# Varying a minibinder against a C-type lectin domain

A phenylalanine on a loop of the target, a C-type lectin domain-containing protein from birds (Neognathae), was the landmark of this site: a cluster of side chains from an 82-residue minibinder gathered around it. Every structure and every effect on binding described here came from computation rather than experiment.

Target sequence: MDQSRKGCSCPHCPEQWVTYRESCYFFSQEKKDWNSSQESCWAQGAHLLVISNTSEIAGLLPEDAHQISLIGLQNRTGSGWTWEDGSKLSGQKVLSNTLVQKCAVLLEGAIHASSCEVFAPRICEKSLQ

Starting binder: PSEEDRKAMRRLIELLEKYLDASPEEKKKIIEEVLEQVAILEKSENETIRENAKLLRELIDMQYGELHPYDAFVLIALFKIQ

Predicted complex (target, then binder):
């Protein structure tokens, strides 16, 4: 009787999603604004990327890629830069030259402020389950 | 994207990359050339290209004919992925 290996319930990410640590990530090539991008992530049971620590960025991104992706970070009135899970920006900088750009993109390993109206690819994230 | 779009985007990317290292005097001339390519791309049938080109013009207008390096970097990346 083998009770030590119950591999029948191992969590898997959906096909075409990347597994990293305890999450699944989808790198969409479809270009949409921030709101439409979030809705697209929601439709897949996910949300725009929330970065917990900088090693998450390094582990996900290919080297030398000129990728730009919308992420789940917005500058909210009264709260400042806040992730879509409600956590506040901590330990990361948003590269910004104005206060009017209220959304953010991930570009070459750094977070940049952007207009919420840019049309860009997105990263969706959901918990591995 | 059309062949006209691709030609204008290639030129636009070249101009923006040149802008990042240009002298103040040269930057003014480069912005004029950037806006020429933006005018072409704002008429694109491709929604992504058209809307991102409009946004580039808005950023330049907001910055009184200049473009901050952070904005240039983002827009270069946006047009490169087309």
């Amino acid at each position: 009787m083998d009770q030590s290996r119950k591999g029948c319930s191992c969590p898997h990410c959906p096909e075409q999603w990347v597994t990293y640590r305890e999450s699944c990530y989808f790198f969409s090539q479809e270009k949409k604004d921030w709101n439409s991008s979030q809705e697209s992530c929601w439709a897949q049971g996910a949300h725009l990327l929330v970065i917990s620590n900088t090693s998450e960025i390094a582990g996900l991104l290919p080297e030398d890629a000129h990728q730009i992706s919308l992420i789940g970070l917005q500058n909210r009135t009264g709260s400042g830069w806040t992730w879509e899970d409600g956590s506040k920006l901590s330990g990361q900088k948003v590269l910004s030259n104005t206060l009017v750009q209220k959304c953010a993109v991930l570009l070459e390993g750094a977070i940049h402020a952007s207009s919420c109206e840019v049309f860009a690819p997105r990263i969706c994230e959901k918990s591995l389950q | 994207p059309s062949e006209e779009d691709r030609k204008a985007m290639r030129r636009l990317i070249e101009l923006l990359e040149k802008y990042l290292d240009a002298s103040p005097e040269e930057k003014k001339k480069i912005i004029e050339e950037v806006l020429e390519q933006v005018a072409i791309l704002e008429k694109s049938e491709n929604e992504t290209i058209r809307e991102n080109a409009k946004l580039l013009r808005e950023l330049i207008d907001m910055q009184y004919g200049e473009l901050h390096p952070y904005d240039a970097f983002v827009l270069i990346a946006l047009f490169k992925i087309q």

On the binder's third helix, E47, T48, E51 and N52 surrounded that phenylalanine, target F119. The fourth helix ran from target S96 and N97, past target H112 and I68, to target K31. Each round made substitutions in the best binder so far, called the reference, beginning with the starting design.

## Round 1: H68N/I81L

H68N/I81L was predicted to bind worse and was dropped. Binder H68 had rested on target N97, whereas asparagine found no steady partner, and binder D71 lost its hydrogen bond to that same residue. Leucine at 81 kept target K31 and P121 but lost target I68. Either substitution could have been responsible.

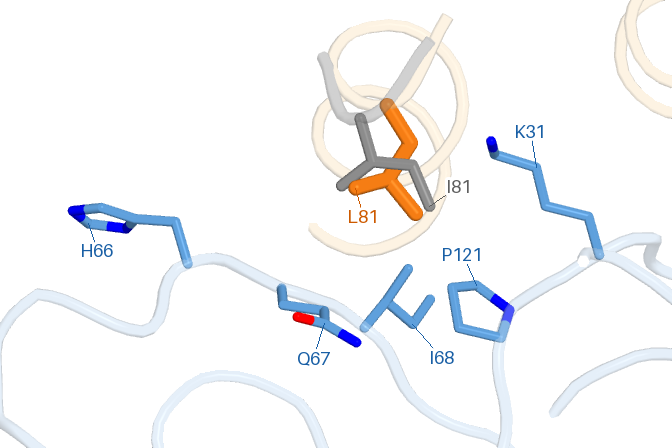
I81L, with the old side chain gray, the new one orange, and target K31, H66, Q67, I68 and P121 blue. Here and below, any dashes link polar atoms that lie close in one sampled model; the discussion ignores those that don't recur across predictions.

## Round 2: H68E/D71K

H68E/D71K came out far behind in the prediction, and the reference stood. Binder H68 had touched target N97, while D71 hydrogen-bonded to target N97 and Q101. A long, positive lysine may have been unable to replace the short acid, but the variant could not be placed reliably, so its contacts offered no explanation.

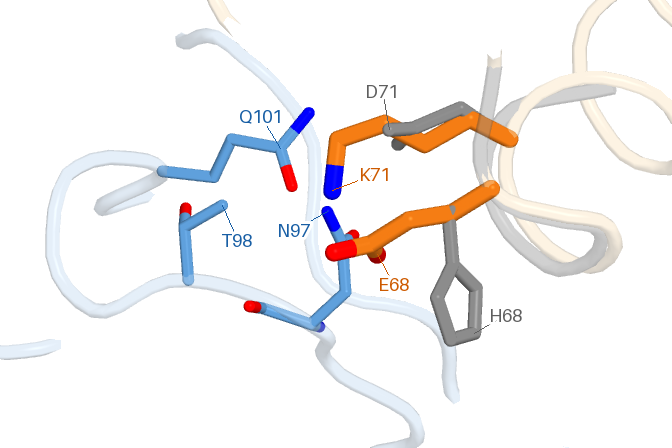
D71K and H68E laid onto the earlier design's pose, near target N97, T98 and Q101.

## Round 3: L75Y/I81F

L75Y/I81F was expected to be a far stronger binder and became the reference. Isoleucine at 81 had lain against target K31, I68 and P121; phenylalanine instead met target H66 and Q67 and made a backbone hydrogen bond to target K31. Tyrosine at 75 grazed target V118, where leucine had made no lasting contact.

Elsewhere, binder L59 gained target Q101, while binder D71 lost its bond to target N97 and binder F73 and Q82 loosened their contacts. The larger side chains may have reseated the helix, but neither could be credited alone.

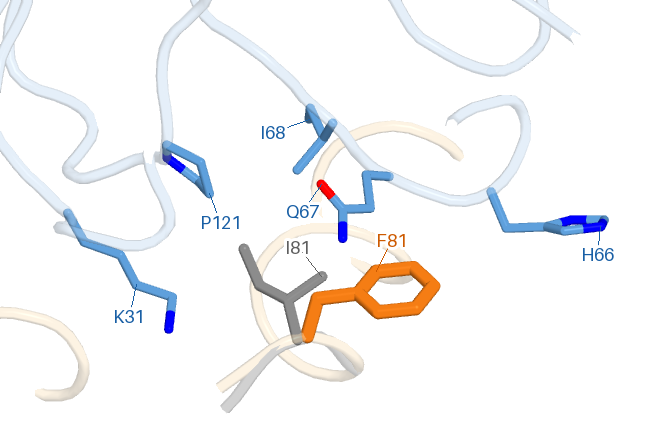
I81F among target K31, H66, Q67, I68 and P121.

## Round 4: L59V/Q82R

L59V/Q82R underperformed badly in silico and was discarded. The binder adopted a different pose, with position 59 moving from target Q101 to target E117 and position 82 losing its faint touch on target K31. A shortened hydrophobic side chain or a positive charge near that lysine might have unsettled the earlier arrangement.

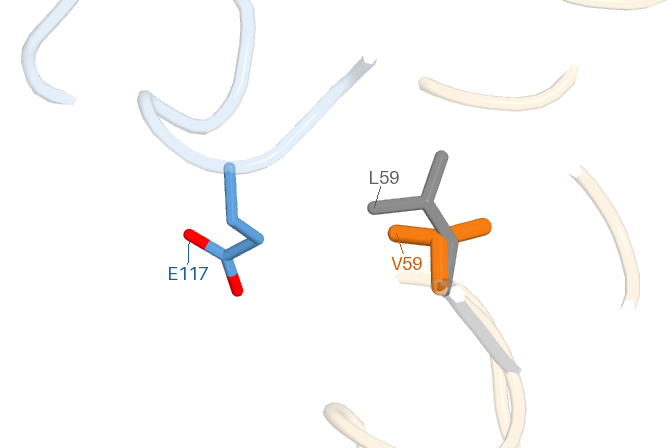
L59V beside target E117, with the old binder laid onto the new pose.

## Round 5: Y75F/F81M

Y75F/F81M was predicted to bind about as well as the reference and was not kept. Position 75 still brushed target V118 without its hydroxyl. Methionine at 81 gave up the phenylalanine's contacts for target K31, I68 and P121, and binder Q82 regained target K31. Neither the hydroxyl at 75 nor the ring at 81 appeared essential.

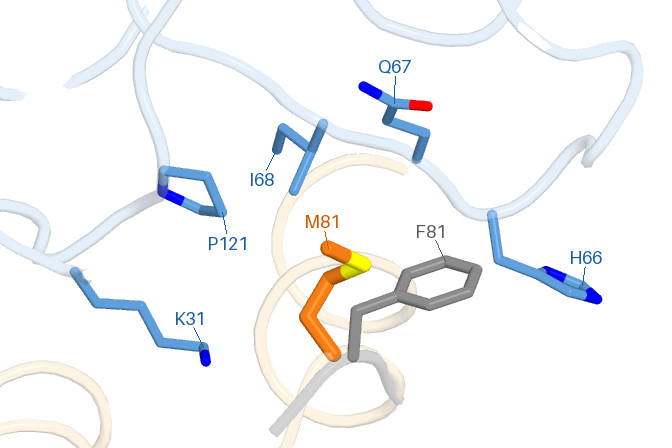
F81M with target K31, H66, Q67, I68 and P121.

## Round 6: E51T/F73K

E51T/F73K was predicted to boost binding and was carried forward as the new reference. Threonine at 51 leaned on target F119, as glutamate had. Phenylalanine at 73 had only skimmed target L107 and H112, and lysine skimmed just the former.

These small contact changes did not explain the gain. Both substitutions made the binder less negative, which might suit a site containing target E117, but their effects were not separated.

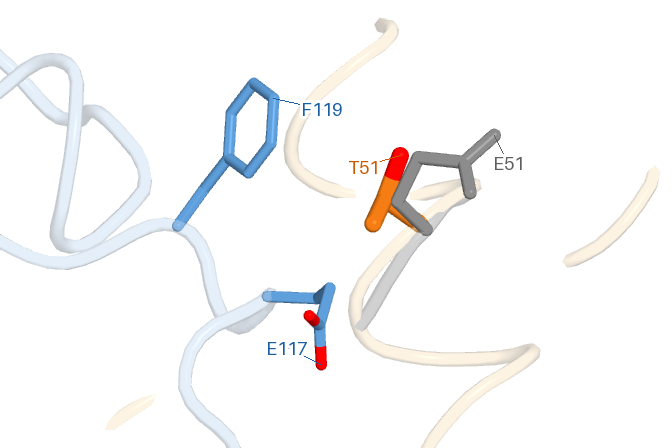
E51T next to target E117 and F119.

## Round 7: D71E/F81Q

D71E/F81Q came out level in the prediction, leaving the reference in place. The longer acid at 71 traded a hydrogen bond to target Q101 for contact with target S96. Glutamine at 81 left target H66 and Q67 for target K31, I68 and P121, yet preserved the backbone hydrogen bond, an interaction that requires no aromatic ring.

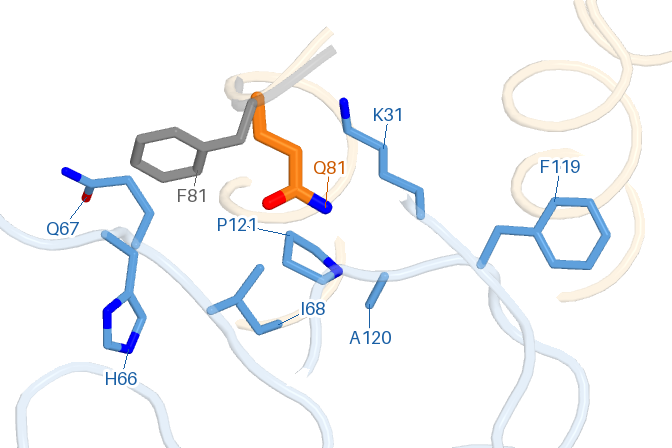
F81Q amid target residues including K31, H66, Q67, I68 and P121.

## Round 8: T48S/F81N

With T48S/F81N, predicted binding hardly moved, and neither substitution was retained. Serine at 48, lacking threonine's methyl group, held target F119 but released target K31. Asparagine at 81 kept the backbone bond and shifted to target I68. Binder K80 and Q82 reached target H66 and K31, respectively, perhaps compensating for the smaller side chains.

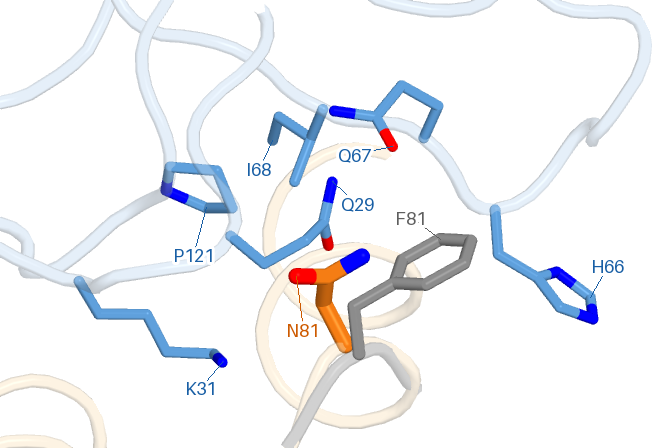
F81N near target Q29, K31, H66, Q67, I68 and P121.

## Round 9: T48W/L55Y

T48W/L55Y roughly matched the reference in silico and was set aside. Tryptophan at 48 kept target K31 and F119, and tyrosine at 55 kept target S115, E117 and V118. Binder N52 and Y75 settled against target V118, but binder F81 lost target H66 and Q67, and its backbone bond to target K31 passed to binder L78. The extra bulk seemed to redistribute contacts without net benefit.

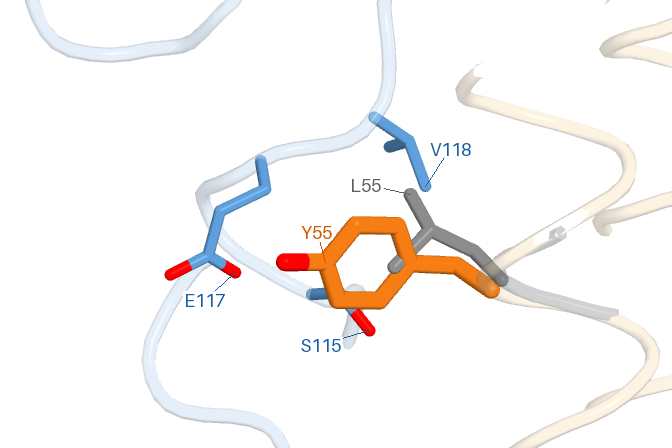
L55Y against target S115, E117 and V118.

## Round 10: L55Y/H68N

L55Y/H68N was expected to be neither a stronger nor a weaker binder, so the reference stayed. Tyrosine again inherited leucine's partners, while position 68 moved from target N97 to S96. Binder Y70 gained target H112 and a backbone bond to target S96, and binder F81 lost target Q67. H68N, part of the setback in round 1, was apparently tolerable in this setting.

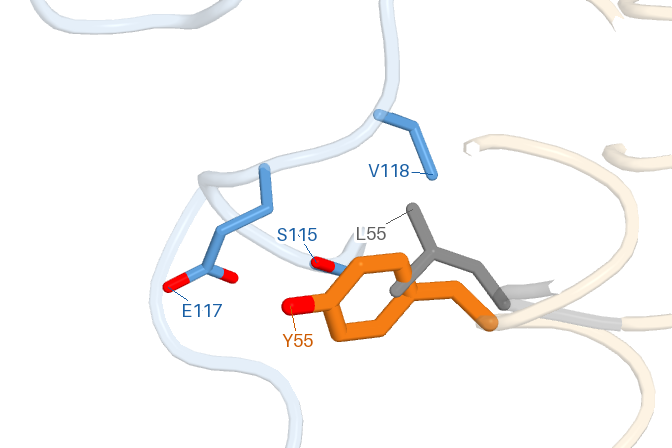
L55Y alongside target S115, E117 and V118.

## Round 11: L55Y/F81L

The prediction for L55Y/F81L was a tie, and the pair was not adopted. This time position 55 retained only target E117. Leucine at 81 lost the backbone bond and switched to target K31, I68 and P121. New contacts, including a hydrogen bond from binder D71 to target S96, may have balanced the losses.

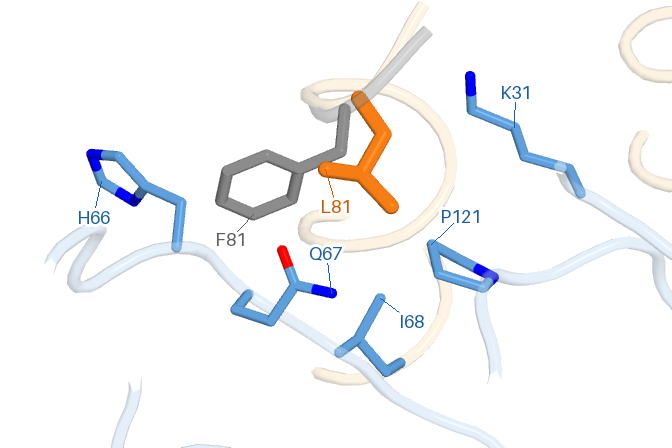
F81L with target K31, H66, Q67, I68 and P121.

## Round 12: L59F/Y70F

L59F/Y70F left predicted binding much the same and the reference unchanged. Phenylalanine at 59 took over leucine's contact with target Q101. At 70, the ring stayed on target L95 and S96, and a backbone hydrogen bond to target H112 appeared. The tyrosine hydroxyl therefore seemed dispensable.

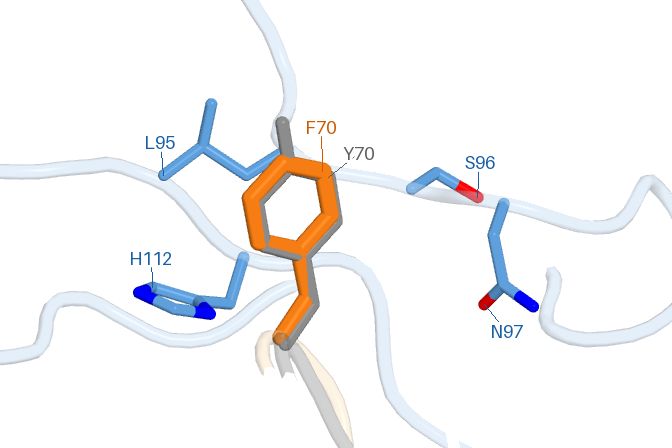
Y70F beside target L95, S96, N97 and H112.

## Round 13: H68Y/K73A

H68Y/K73A performed on a par with the reference in silico and went no further. Tyrosine at 68 still met target N97, and alanine at 73 grazed target L107 as lysine had. Binder Y70 gained target H112, while binder L78 lost target A120. Unless the new tyrosine masked a loss, a positive charge at 73 was not required.

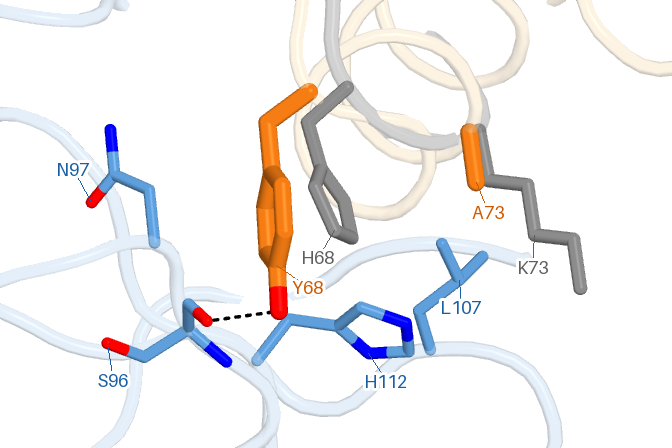
H68Y and K73A with target S96, N97, L107 and H112.

## Round 14: Y70E/L78I

Y70E/L78I came out neither ahead nor behind in the prediction and was not kept. Glutamate at 70 held target L95 and S96 and added target H112, suggesting that this position needed no ring. Isoleucine at 78, branched nearer the backbone than leucine, lost target A120 but preserved hydrophobic contact with target I68 and V118.

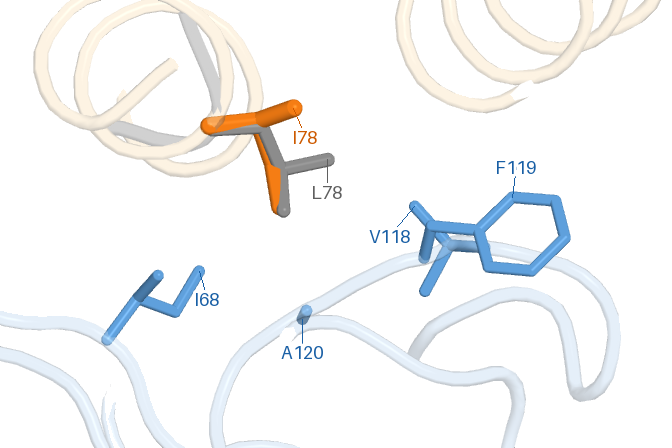
L78I among target I68, V118, F119 and A120.

## Round 15: Q63F/H68N

Q63F/H68N was predicted to bind much like the reference, which remained in place. Glutamine at 63 had lightly touched target N97 and T98; phenylalanine sat more fully against target N97 and V100. Asparagine at 68 only brushed target S96 and N97. Closer contact with this loop at one position may have offset looser contact at the other.

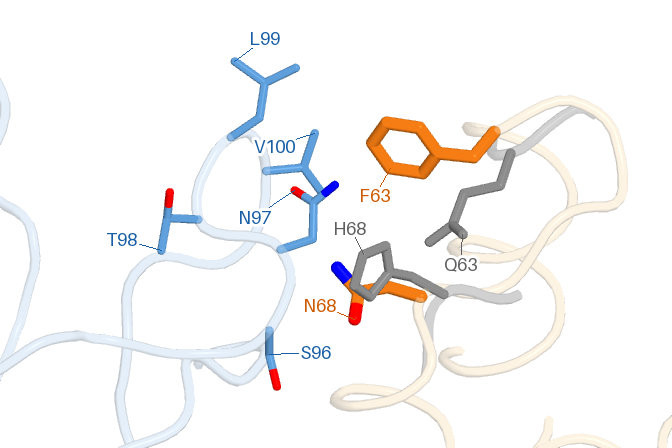
Q63F and H68N by target S96, N97, T98, L99 and V100.

## Round 16: L55N/F81Q

L55N/F81Q made no clear difference to predicted binding and was left behind. Asparagine at 55 turned leucine's contact with target S115 into a hydrogen bond and kept target E117 and V118. Glutamine at 81 moved to target I68 and P121, this time without the backbone bond. Polar groups must shed water to pair up, which may have limited the new bond's value.

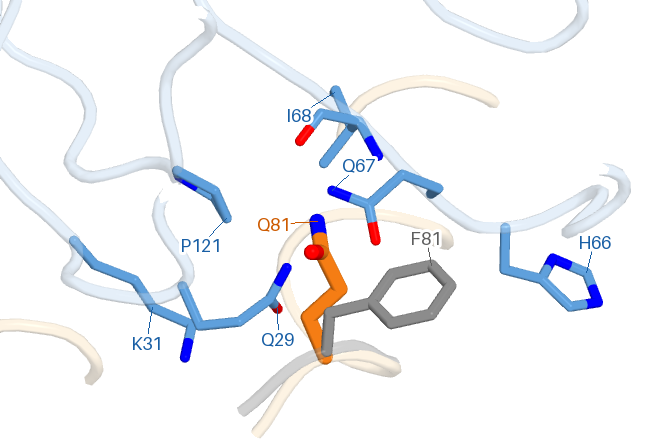
F81Q near target Q29, K31, H66, Q67, I68 and P121.

## Round 17: E47F/Y70Q

E47F/Y70Q drew level with the reference in silico without replacing it. Phenylalanine at 47 lay against target F119, as glutamate had. Glutamine at 70 kept tyrosine's partners, adding a hydrogen bond to target H112 and a backbone one to target S96, while binder Q63 bonded to target N97. The contacts did not reveal why this richer network brought no advantage.

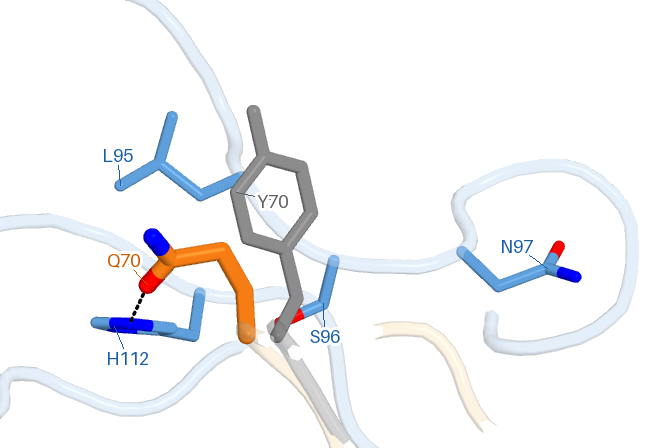
Y70Q with target L95, S96, N97 and H112.

## Round 18: T51M/Y70M

T51M/Y70M was expected to bind about equally well and was not adopted. Methionine at 51 maintained the contact with target F119. Methionine at 70 kept target L95 and S96, gaining target H112 and a backbone bond to target S96. Glutamine had done likewise, so reaching those partners probably did not depend on a polar side chain.

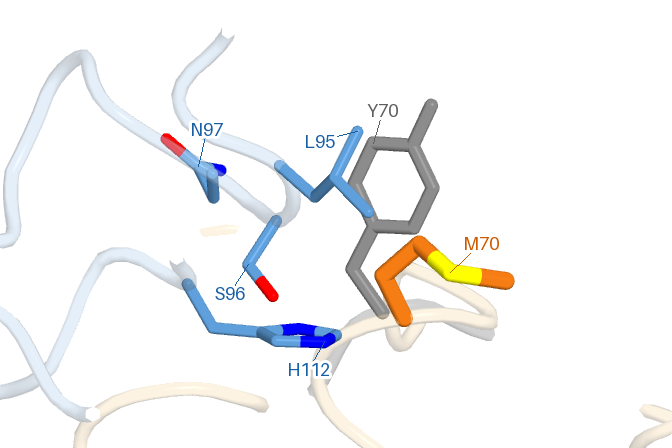
Y70M beside target L95, S96, N97 and H112.

## The final design and what the target wants

The best design was the reference from round 6. It carried E51T/F73K/L75Y/I81F and was predicted to bind far better than the start, with a confidently modelled interface.

Final binder: PSEEDRKAMRRLIELLEKYLDASPEEKKKIIEEVLEQVAILEKSENETIRTNAKLLRELIDMQYGELHPYDAKVYIALFKFQ

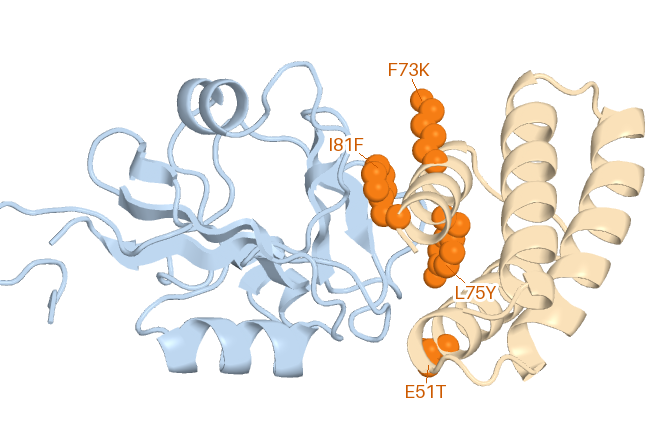
The whole final complex, with the target pale blue, the binder pale orange, and side chains that differ from the start as orange spheres.

On the binder's third helix, the predictions favored enclosing target F119 with positions 47, 48 and 51, where varied sizes were accepted and an uncharged residue at 51 accompanied a gain. Binder N52 hydrogen-bonded to that phenylalanine's backbone, and binder M62 met target V100, though neither was varied. Position 55 accepted leucine, tyrosine or asparagine.

On the fourth helix, the favored designs placed hydrophobic V74, A77 and L78 across target H112, L107, I68 and V118, with an acid at 71. The largest predicted gain came with aromatics at 75 and 81 together. Position 81 later accepted aliphatic and amide side chains, hinting that the ring at 75 mattered, although no variant isolated it. Position 70 was permissive, and lysine or alanine served at 73.

The combinations to avoid were H68E/D71K, L59V/Q82R and, less severely, H68N/I81L in the starting design. As these were all pairs, the cautious reading was that the predictions favored keeping aspartate or glutamate at 71, leucine or phenylalanine at 59, and glutamine rather than arginine at 82.